# Nanobody substitutions against an MPN domain-containing protein

The target is an MPN domain-containing protein from Alphaproteobacteria.

Target sequence: MHRPILSSWTALLDYCRSVMQFEKHEQFRVLFLDRKNRLIADEVLGKGTIDRAPVYPREIIKRTLDLGAAAIILTHNHPSGDPTPSRSDIEMTQKIIQAAKAINISVHDHLIIGRNDIVSFKSLGLM

Starting nanobody, numbered sequentially along its chain: QVQLVESGGGLVQAGGSLRLSCAASGRTFSIFIMAWFRQAPGKEREFVAAVLRNGVAFYADSVKGRFTISRDNAKNTVFLQMNSLKPEDTAVYYCAAAGRNSNRRDPNSMSYWGQGTQVTVSS

Computed backbone of the complex, before any changes:
Amino acid sequence: MHRPILSSWTALLDYCRSVMQFEKHEQFRVLFLDRKNRLIADEVLGKGTIDRAPVYPREIIKRTLDLGAAAIILTHNHPSGDPTPSRSDIEMTQKIIQAAKAINISVHDHLIIGRNDIVSFKSLGLM
Amino acid sequence: QVQLVESGGGLVQAGGSLRLSCAASGRTFSIFIMAWFRQAPGKEREFVAAVLRNGVAFYADSVKGRFTISRDNAKNTVFLQMNSLKPEDTAVYYCAAAGRNSNRRDPNSMSYWGQGTQVTVSS
Repeated sequence: MHRPILSSWTALLDYCRSVMQFEKHEQFRVLFLDRKNRLIADEVLGKGTIDRAPVYPREIIKRTLDLGAAAIILTHNHPSGDPTPSRSDIEMTQKIIQAAKAINISVHDHLIIGRNDIVSFKSLGLM
Repeated sequence: QVQLVESGGGLVQAGGSLRLSCAASGRTFSIFIMAWFRQAPGKEREFVAAVLRNGVAFYADSVKGRFTISRDNAKNTVFLQMNSLKPEDTAVYYCAAAGRNSNRRDPNSMSYWGQGTQVTVSS
């Protein structure tokens, strides 16, 4: 599958909308990047039913290392359409950042995709 | 297009409590973040607490455990319960609001401000 270049903030957001905006179930998706921020892979690493998708930091780290990625972007959708971060979203993101820091993997952002908008953890000052 | 009106300030002895309120009116559907900032004489406006529309709250380290922020979305009102007040909490407290993708701690990211309410904590 060809993954478009994520060369700008607008392109990144458009990509995330295209793959997640209308998902009926919560998906946790990770974009894996090389040292020059080129997209290596785009993988769904957590799927739910109606409830929150389970996400395990050790699985994210394992995939990051397996792919030889230098950086990641975390994404997920809220099926409600409301991209407001939950406390659980914030806490899990902190755990992933802490684990990635220990092995020199950068976490560039966490994006929550809603029906009509996207919320950035970095823009909110949560990272 | 959004007005914020604070109330509940006043004079209180150290160790006491106050509850601030801030009512929003106008086109309130655009509000994502509601926050409290404070400014003491000769100092810069500083972050105190913020709450997202789903109730997730954030606090400055200096007020954690003593202050609680909450919001009632049906009434478009945010509250700040201030317990165990200290003289260093003396300041004008400002209510602020912002839309999505605004830094909750940065006063320059806020789109709307109230007029402020004085809180004075005596020894």

All structures and binding outcomes here are computed rather than measured.

## Round 1: R104Y

What happens when tyrosine replaces the nanobody's CDR3 arginine R104?

Prediction: The substitution is expected to enhance affinity and becomes the baseline. The side-chain hydrogen bonds from arginine to the backbone of target L124 and G125 disappear, as do binder F32's contacts with target T84, V119 and L124. Tyrosine keeps the backbone-to-backbone bond with L124 and the contact with L126, and now also rests against L124. An aromatic ring may suit these leucines better than a charged group does.

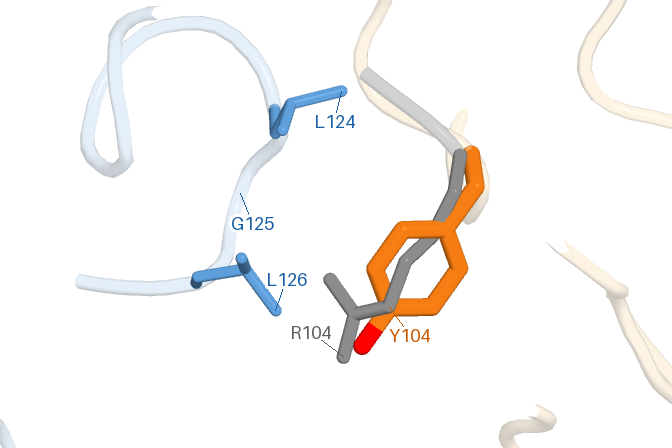
R104Y beside target L124, G125 and L126, with the old side chain in gray, the new one in orange and target residues in blue. Throughout, dashed lines are the polar contacts of just the one model drawn; only those that persist from model to model count as bonds in the text.

## Round 2: A57V

How does the slightly larger valine fare at CDR2 position 57?

Prediction: Predicted affinity falls sharply, and the complex cannot be modelled reliably. In the baseline, alanine only grazes target R87, which does little to explain the loss. A branched side chain may disturb the local backbone.

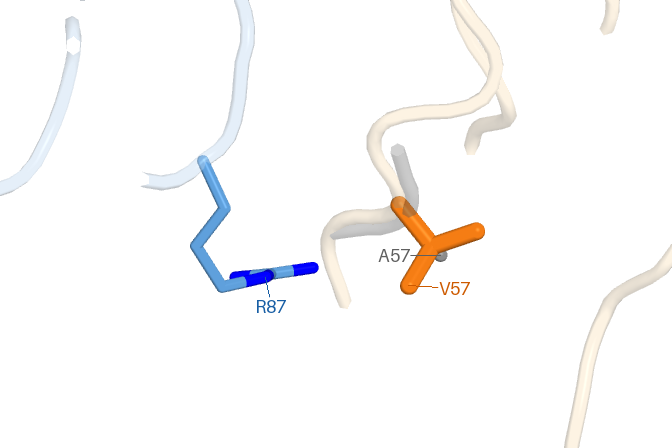
A57V overlaid on the baseline pose, near target R87.

## Round 3: N101D

Can aspartate stand in for the similarly shaped N101 in CDR3?

Prediction: The modelled interface deteriorates severely, leaving the binding position uncertain. Asparagine hydrogen-bonds to the backbone of S120, in a target strand. Aspartate lacks the amide's hydrogen donor and adds a negative charge, either of which could spoil that pairing.

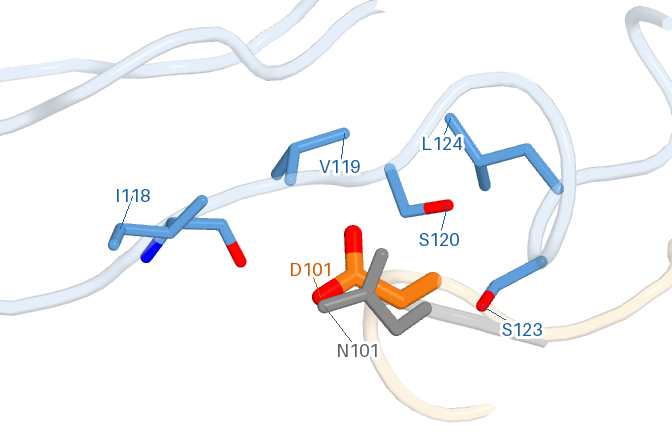
N101D overlaid on the baseline pose, with target I118, V119, S120, S123 and L124.

## Round 4: N54R

What does arginine do in place of N54 in CDR2?

Prediction: It is predicted to weaken binding greatly, with no dependable complex. Asparagine lies against target T84 and hydrogen-bonds to the backbone of P85. A long, charged side chain probably cannot reproduce this close fit to the target loop.

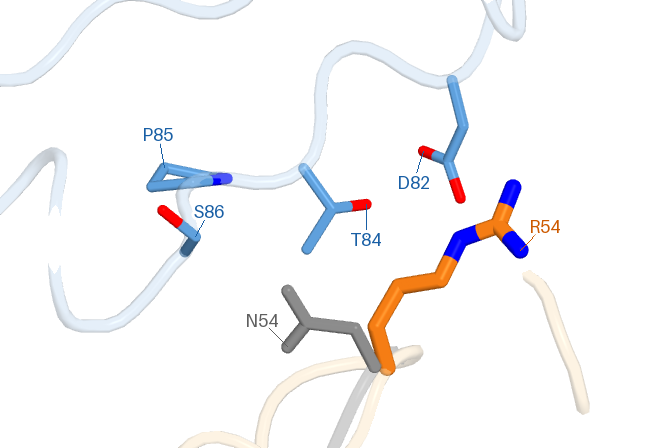
N54R overlaid on the baseline pose, with target D82, T84, P85 and S86.

## Round 5: F58N

What follows when the aromatic F58 of CDR2 becomes asparagine?

Prediction: The modelled interaction gets much weaker, and the nanobody has no clear placement. Phenylalanine covers target I90 and L126. A small polar amide would likely leave these hydrophobic side chains without a suitable partner.

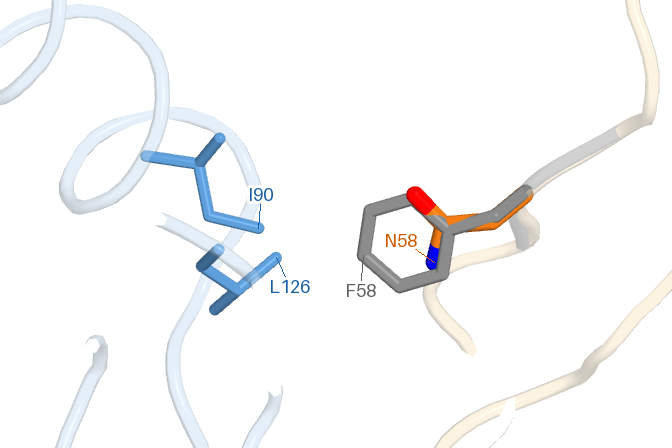
F58N overlaid on the baseline pose, with target I90 and L126.

## Round 6: V56T

Does it matter if V56 in CDR2 becomes threonine?

Prediction: Predicted affinity drops steeply, and no trustworthy arrangement emerges. Valine sits against target S86 and R87. Threonine has nearly the same shape but exchanges a methyl for a hydroxyl, suggesting that nonpolar contact matters even beside these polar residues.

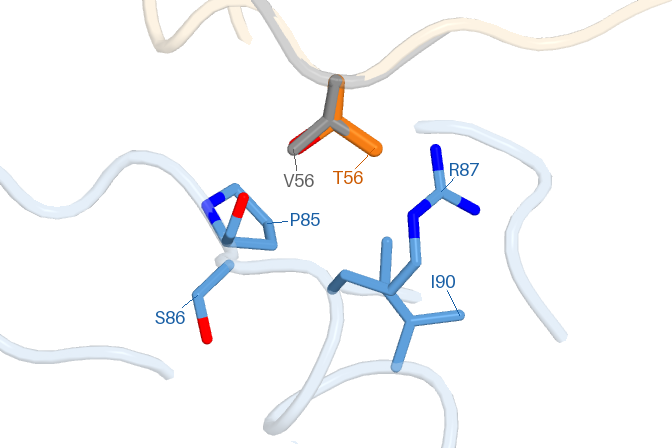
V56T overlaid on the baseline pose, with target P85, S86, R87 and I90.

## Round 7: N54H

How does histidine compare with asparagine at binder position 54?

Prediction: A large loss of affinity is expected, and the docking is unreliable. Histidine can donate a hydrogen bond, but its bulkier ring may be unable to reach the backbone of target P85 while fitting against T84 as asparagine does.

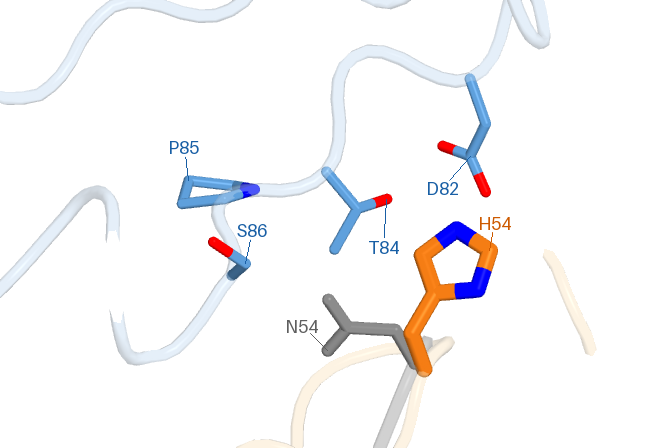
N54H overlaid on the baseline pose, with target D82, T84, P85 and S86.

## Round 8: F58W

What is the effect of a larger aromatic, tryptophan, at binder position 58?

Prediction: The substitution is expected to reduce affinity, though less drastically than F58N. Tryptophan still contacts target I90 and L126, but binder Y104 loses its contact with L126. Binder F32 returns to target T84, V119 and L124. The site seems to favor a hydrophobic ring of phenylalanine's size, with extra bulk perhaps shifting its neighbors.

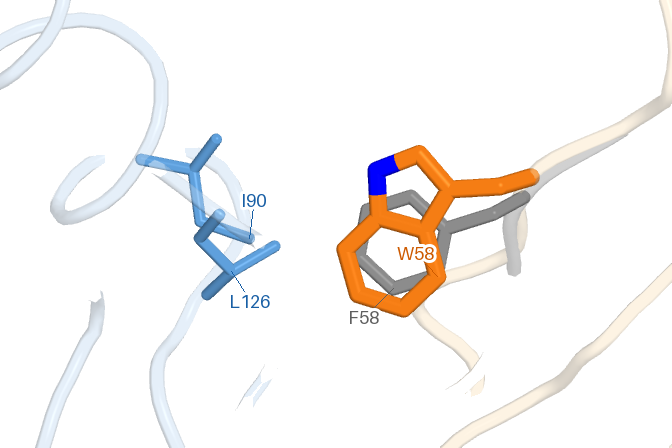
F58W beside target I90 and L126.

## Round 9: N101F

What if the nanobody's N101 becomes phenylalanine?

Prediction: The modelled interface deteriorates badly, with no credible binding geometry. Phenylalanine's side chain cannot make asparagine's hydrogen bond to the backbone of target S120. Together with N101D, this points to a need for a small, neutral hydrogen donor.

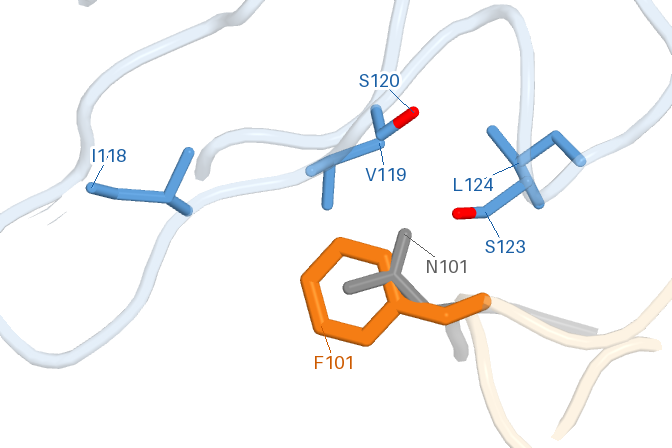
N101F overlaid on the baseline pose, with target I118, V119, S120, S123 and L124.

## Round 10: R53T

How does the design respond to threonine in place of R53 in CDR2?

Prediction: Binding is predicted to weaken sharply, and the model cannot settle on a complex. Arginine forms a salt bridge with D82 in a target loop. Threonine has neither the charge nor the reach to do so, which likely removes an anchor.

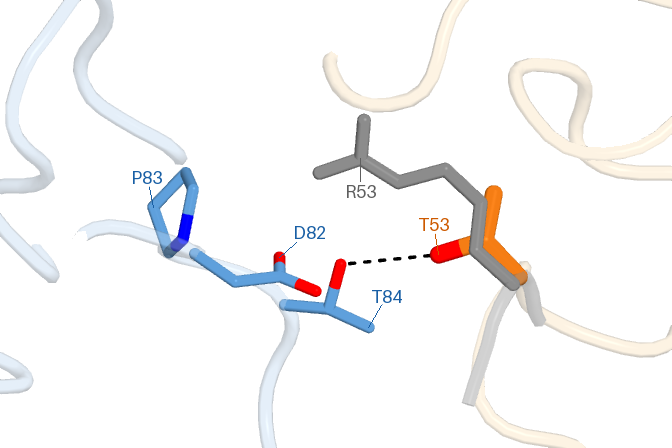
R53T with target D82, P83 and T84.

## Round 11: N103G

What happens when glycine replaces N103 in CDR3?

Prediction: Predicted affinity is essentially unchanged, and the baseline stays as it is. Asparagine's contact with target L124 is lost, but the backbone-to-backbone hydrogen bond with S123 survives. Binder F32 also regains target T84, V119 and L124. The backbone may matter more than the side chain here, or F32 may compensate.

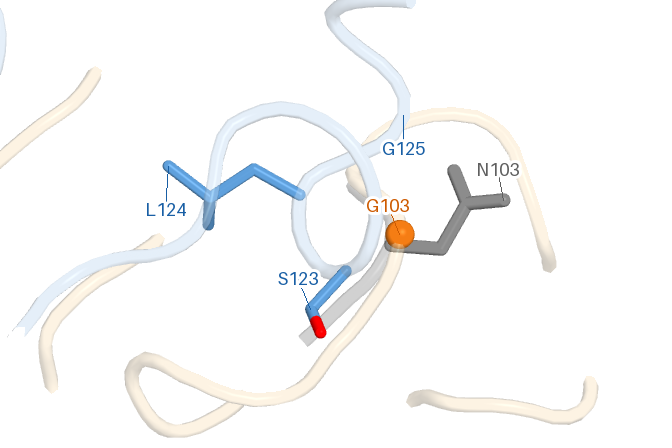
N103G beside target S123, L124 and G125.

## Round 12: V56Y

How does tyrosine fare at binder position 56?

Prediction: The modelled interaction becomes far weaker, and its geometry is doubtful. Tyrosine may be too large for the place valine occupies against target S86 and R87. Taken with V56T, this suggests that the position needs to be both compact and nonpolar.

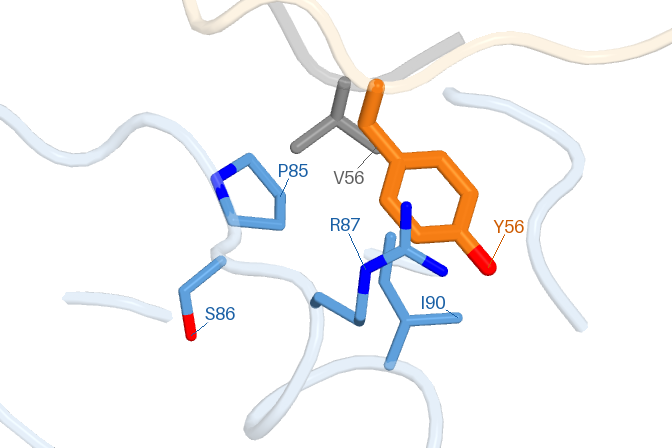
V56Y with target P85, S86, R87 and I90.

## Round 13: N54K

What does the flexible lysine do at binder position 54?

Prediction: Predicted affinity falls a long way, and the nanobody cannot be placed with confidence. Lysine, arginine and histidine are all larger than asparagine and can carry positive charge. Either property could upset its fit against target T84 and its bond to the P85 backbone.

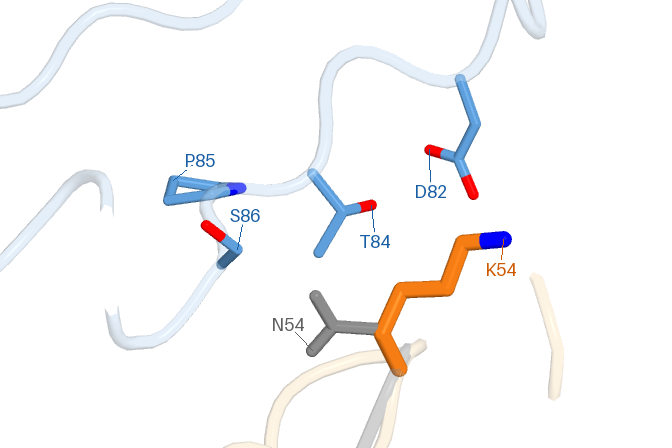
N54K overlaid on the baseline pose, with target D82, T84, P85 and S86.

## Round 14: L52N

What results from exchanging L52 in CDR2 for asparagine?

Prediction: The exchange is expected to reduce affinity greatly, leaving no well-defined complex. Leucine leans on target T84. Asparagine is of similar size but polar, so the loss of hydrophobic surface is a plausible cause.

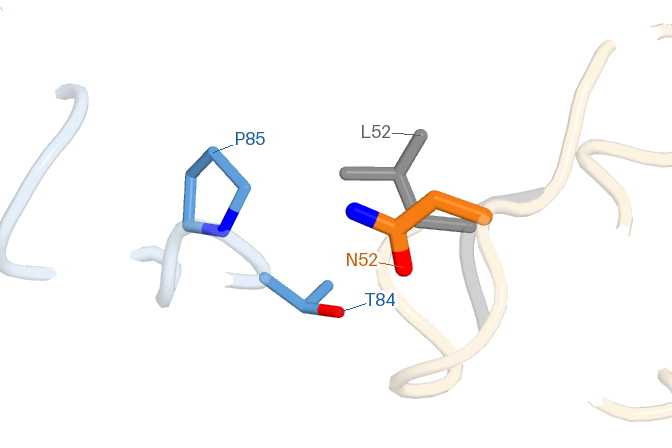
L52N overlaid on the baseline pose, with target T84 and P85.

## Round 15: L52F

How does phenylalanine compare with leucine at binder position 52?

Prediction: The modelled interface improves greatly, and L52F joins R104Y in the baseline. Where leucine touches only target T84, phenylalanine also reaches P85, L124 and L126. Binder N101 gains a contact with target V119 as well. The larger ring appears to fill a hydrophobic space between the T84 loop and the leucines near the target's C-terminus, consistent with the poor showing of polar asparagine.

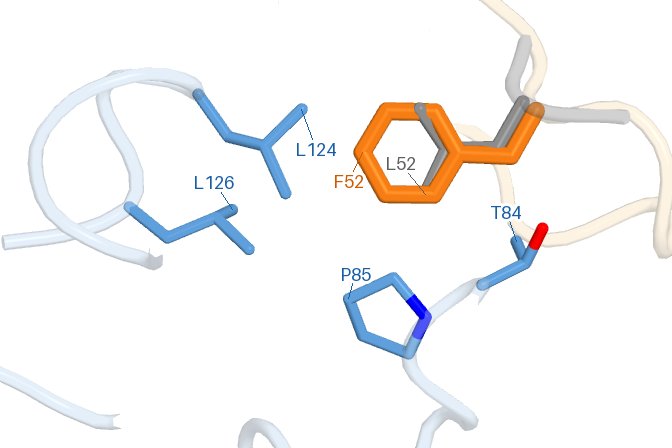
L52F beside target T84, P85, L124 and L126.

## Round 16: S102W

What happens when S102 in CDR3 becomes tryptophan?

Prediction: The substitution is predicted to weaken binding severely, with no reliable placement on the target. Serine makes only glancing contact with target S123 and L124. Such light contact need not mean spare room, and tryptophan may crowd this short helix or distort CDR3.

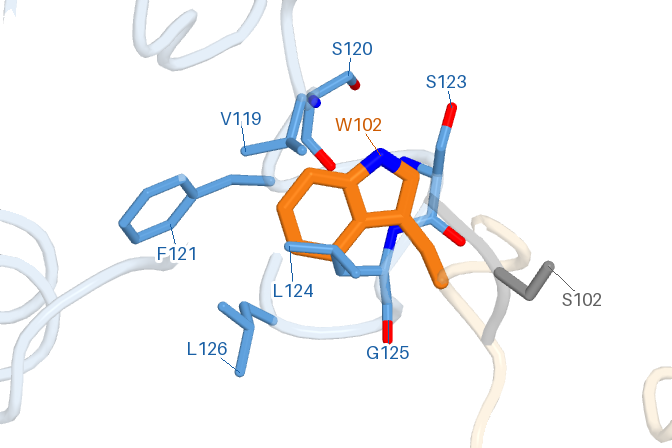
S102W overlaid on the baseline pose, with target V119, S120, F121, S123, L124, G125 and L126.

## The resulting design

The best design overall is L52F+R104Y. Its interface is modelled with confidence, and its predicted binding is much stronger than that of the starting nanobody.

Final sequence: QVQLVESGGGLVQAGGSLRLSCAASGRTFSIFIMAWFRQAPGKEREFVAAVFRNGVAFYADSVKGRFTISRDNAKNTVFLQMNSLKPEDTAVYYCAAAGRNSNYRDPNSMSYWGQGTQVTVSS

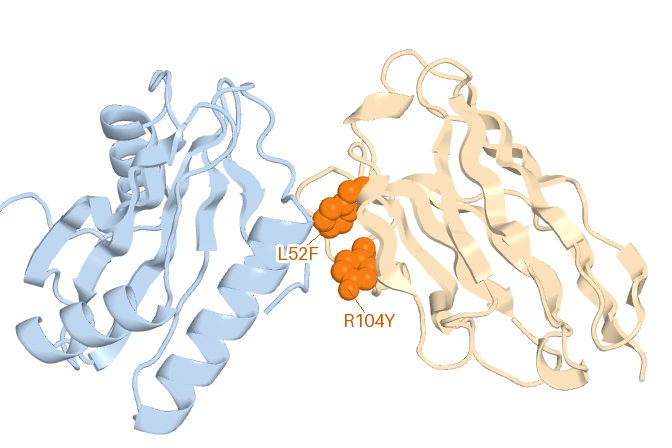
The whole final complex, with the target in pale blue, the nanobody in pale orange and the substituted side chains as orange spheres.

## What this target wants from a binder

The predictions favor aromatic side chains on the hydrophobic surface formed by target P85, I90, L124 and L126. Binder F52 spans T84, P85, L124 and L126, while F58 covers I90 and L126. Tyrosine is preferred to arginine at binder position 104, although in the final model it retains only its backbone bond to target L124.

Around this surface, the models favor closely matched polar partners. Binder R53 pairs with target D82, and R100, which is never varied, forms salt bridges with D82 and D117. The small amides of binder N54 and N101 bond to the target backbone at P85 and S120, respectively. Binder position 103 bonds to target S123 through its own backbone and tolerates glycine.

The predictions also favor keeping binder V56 compact and nonpolar, and A57 and S102 small. They argue against small polar residues at 52 and 58, tryptophan at 58, loss of the positive charge at 53, larger basic residues at 54, and an acidic or aromatic residue at 101.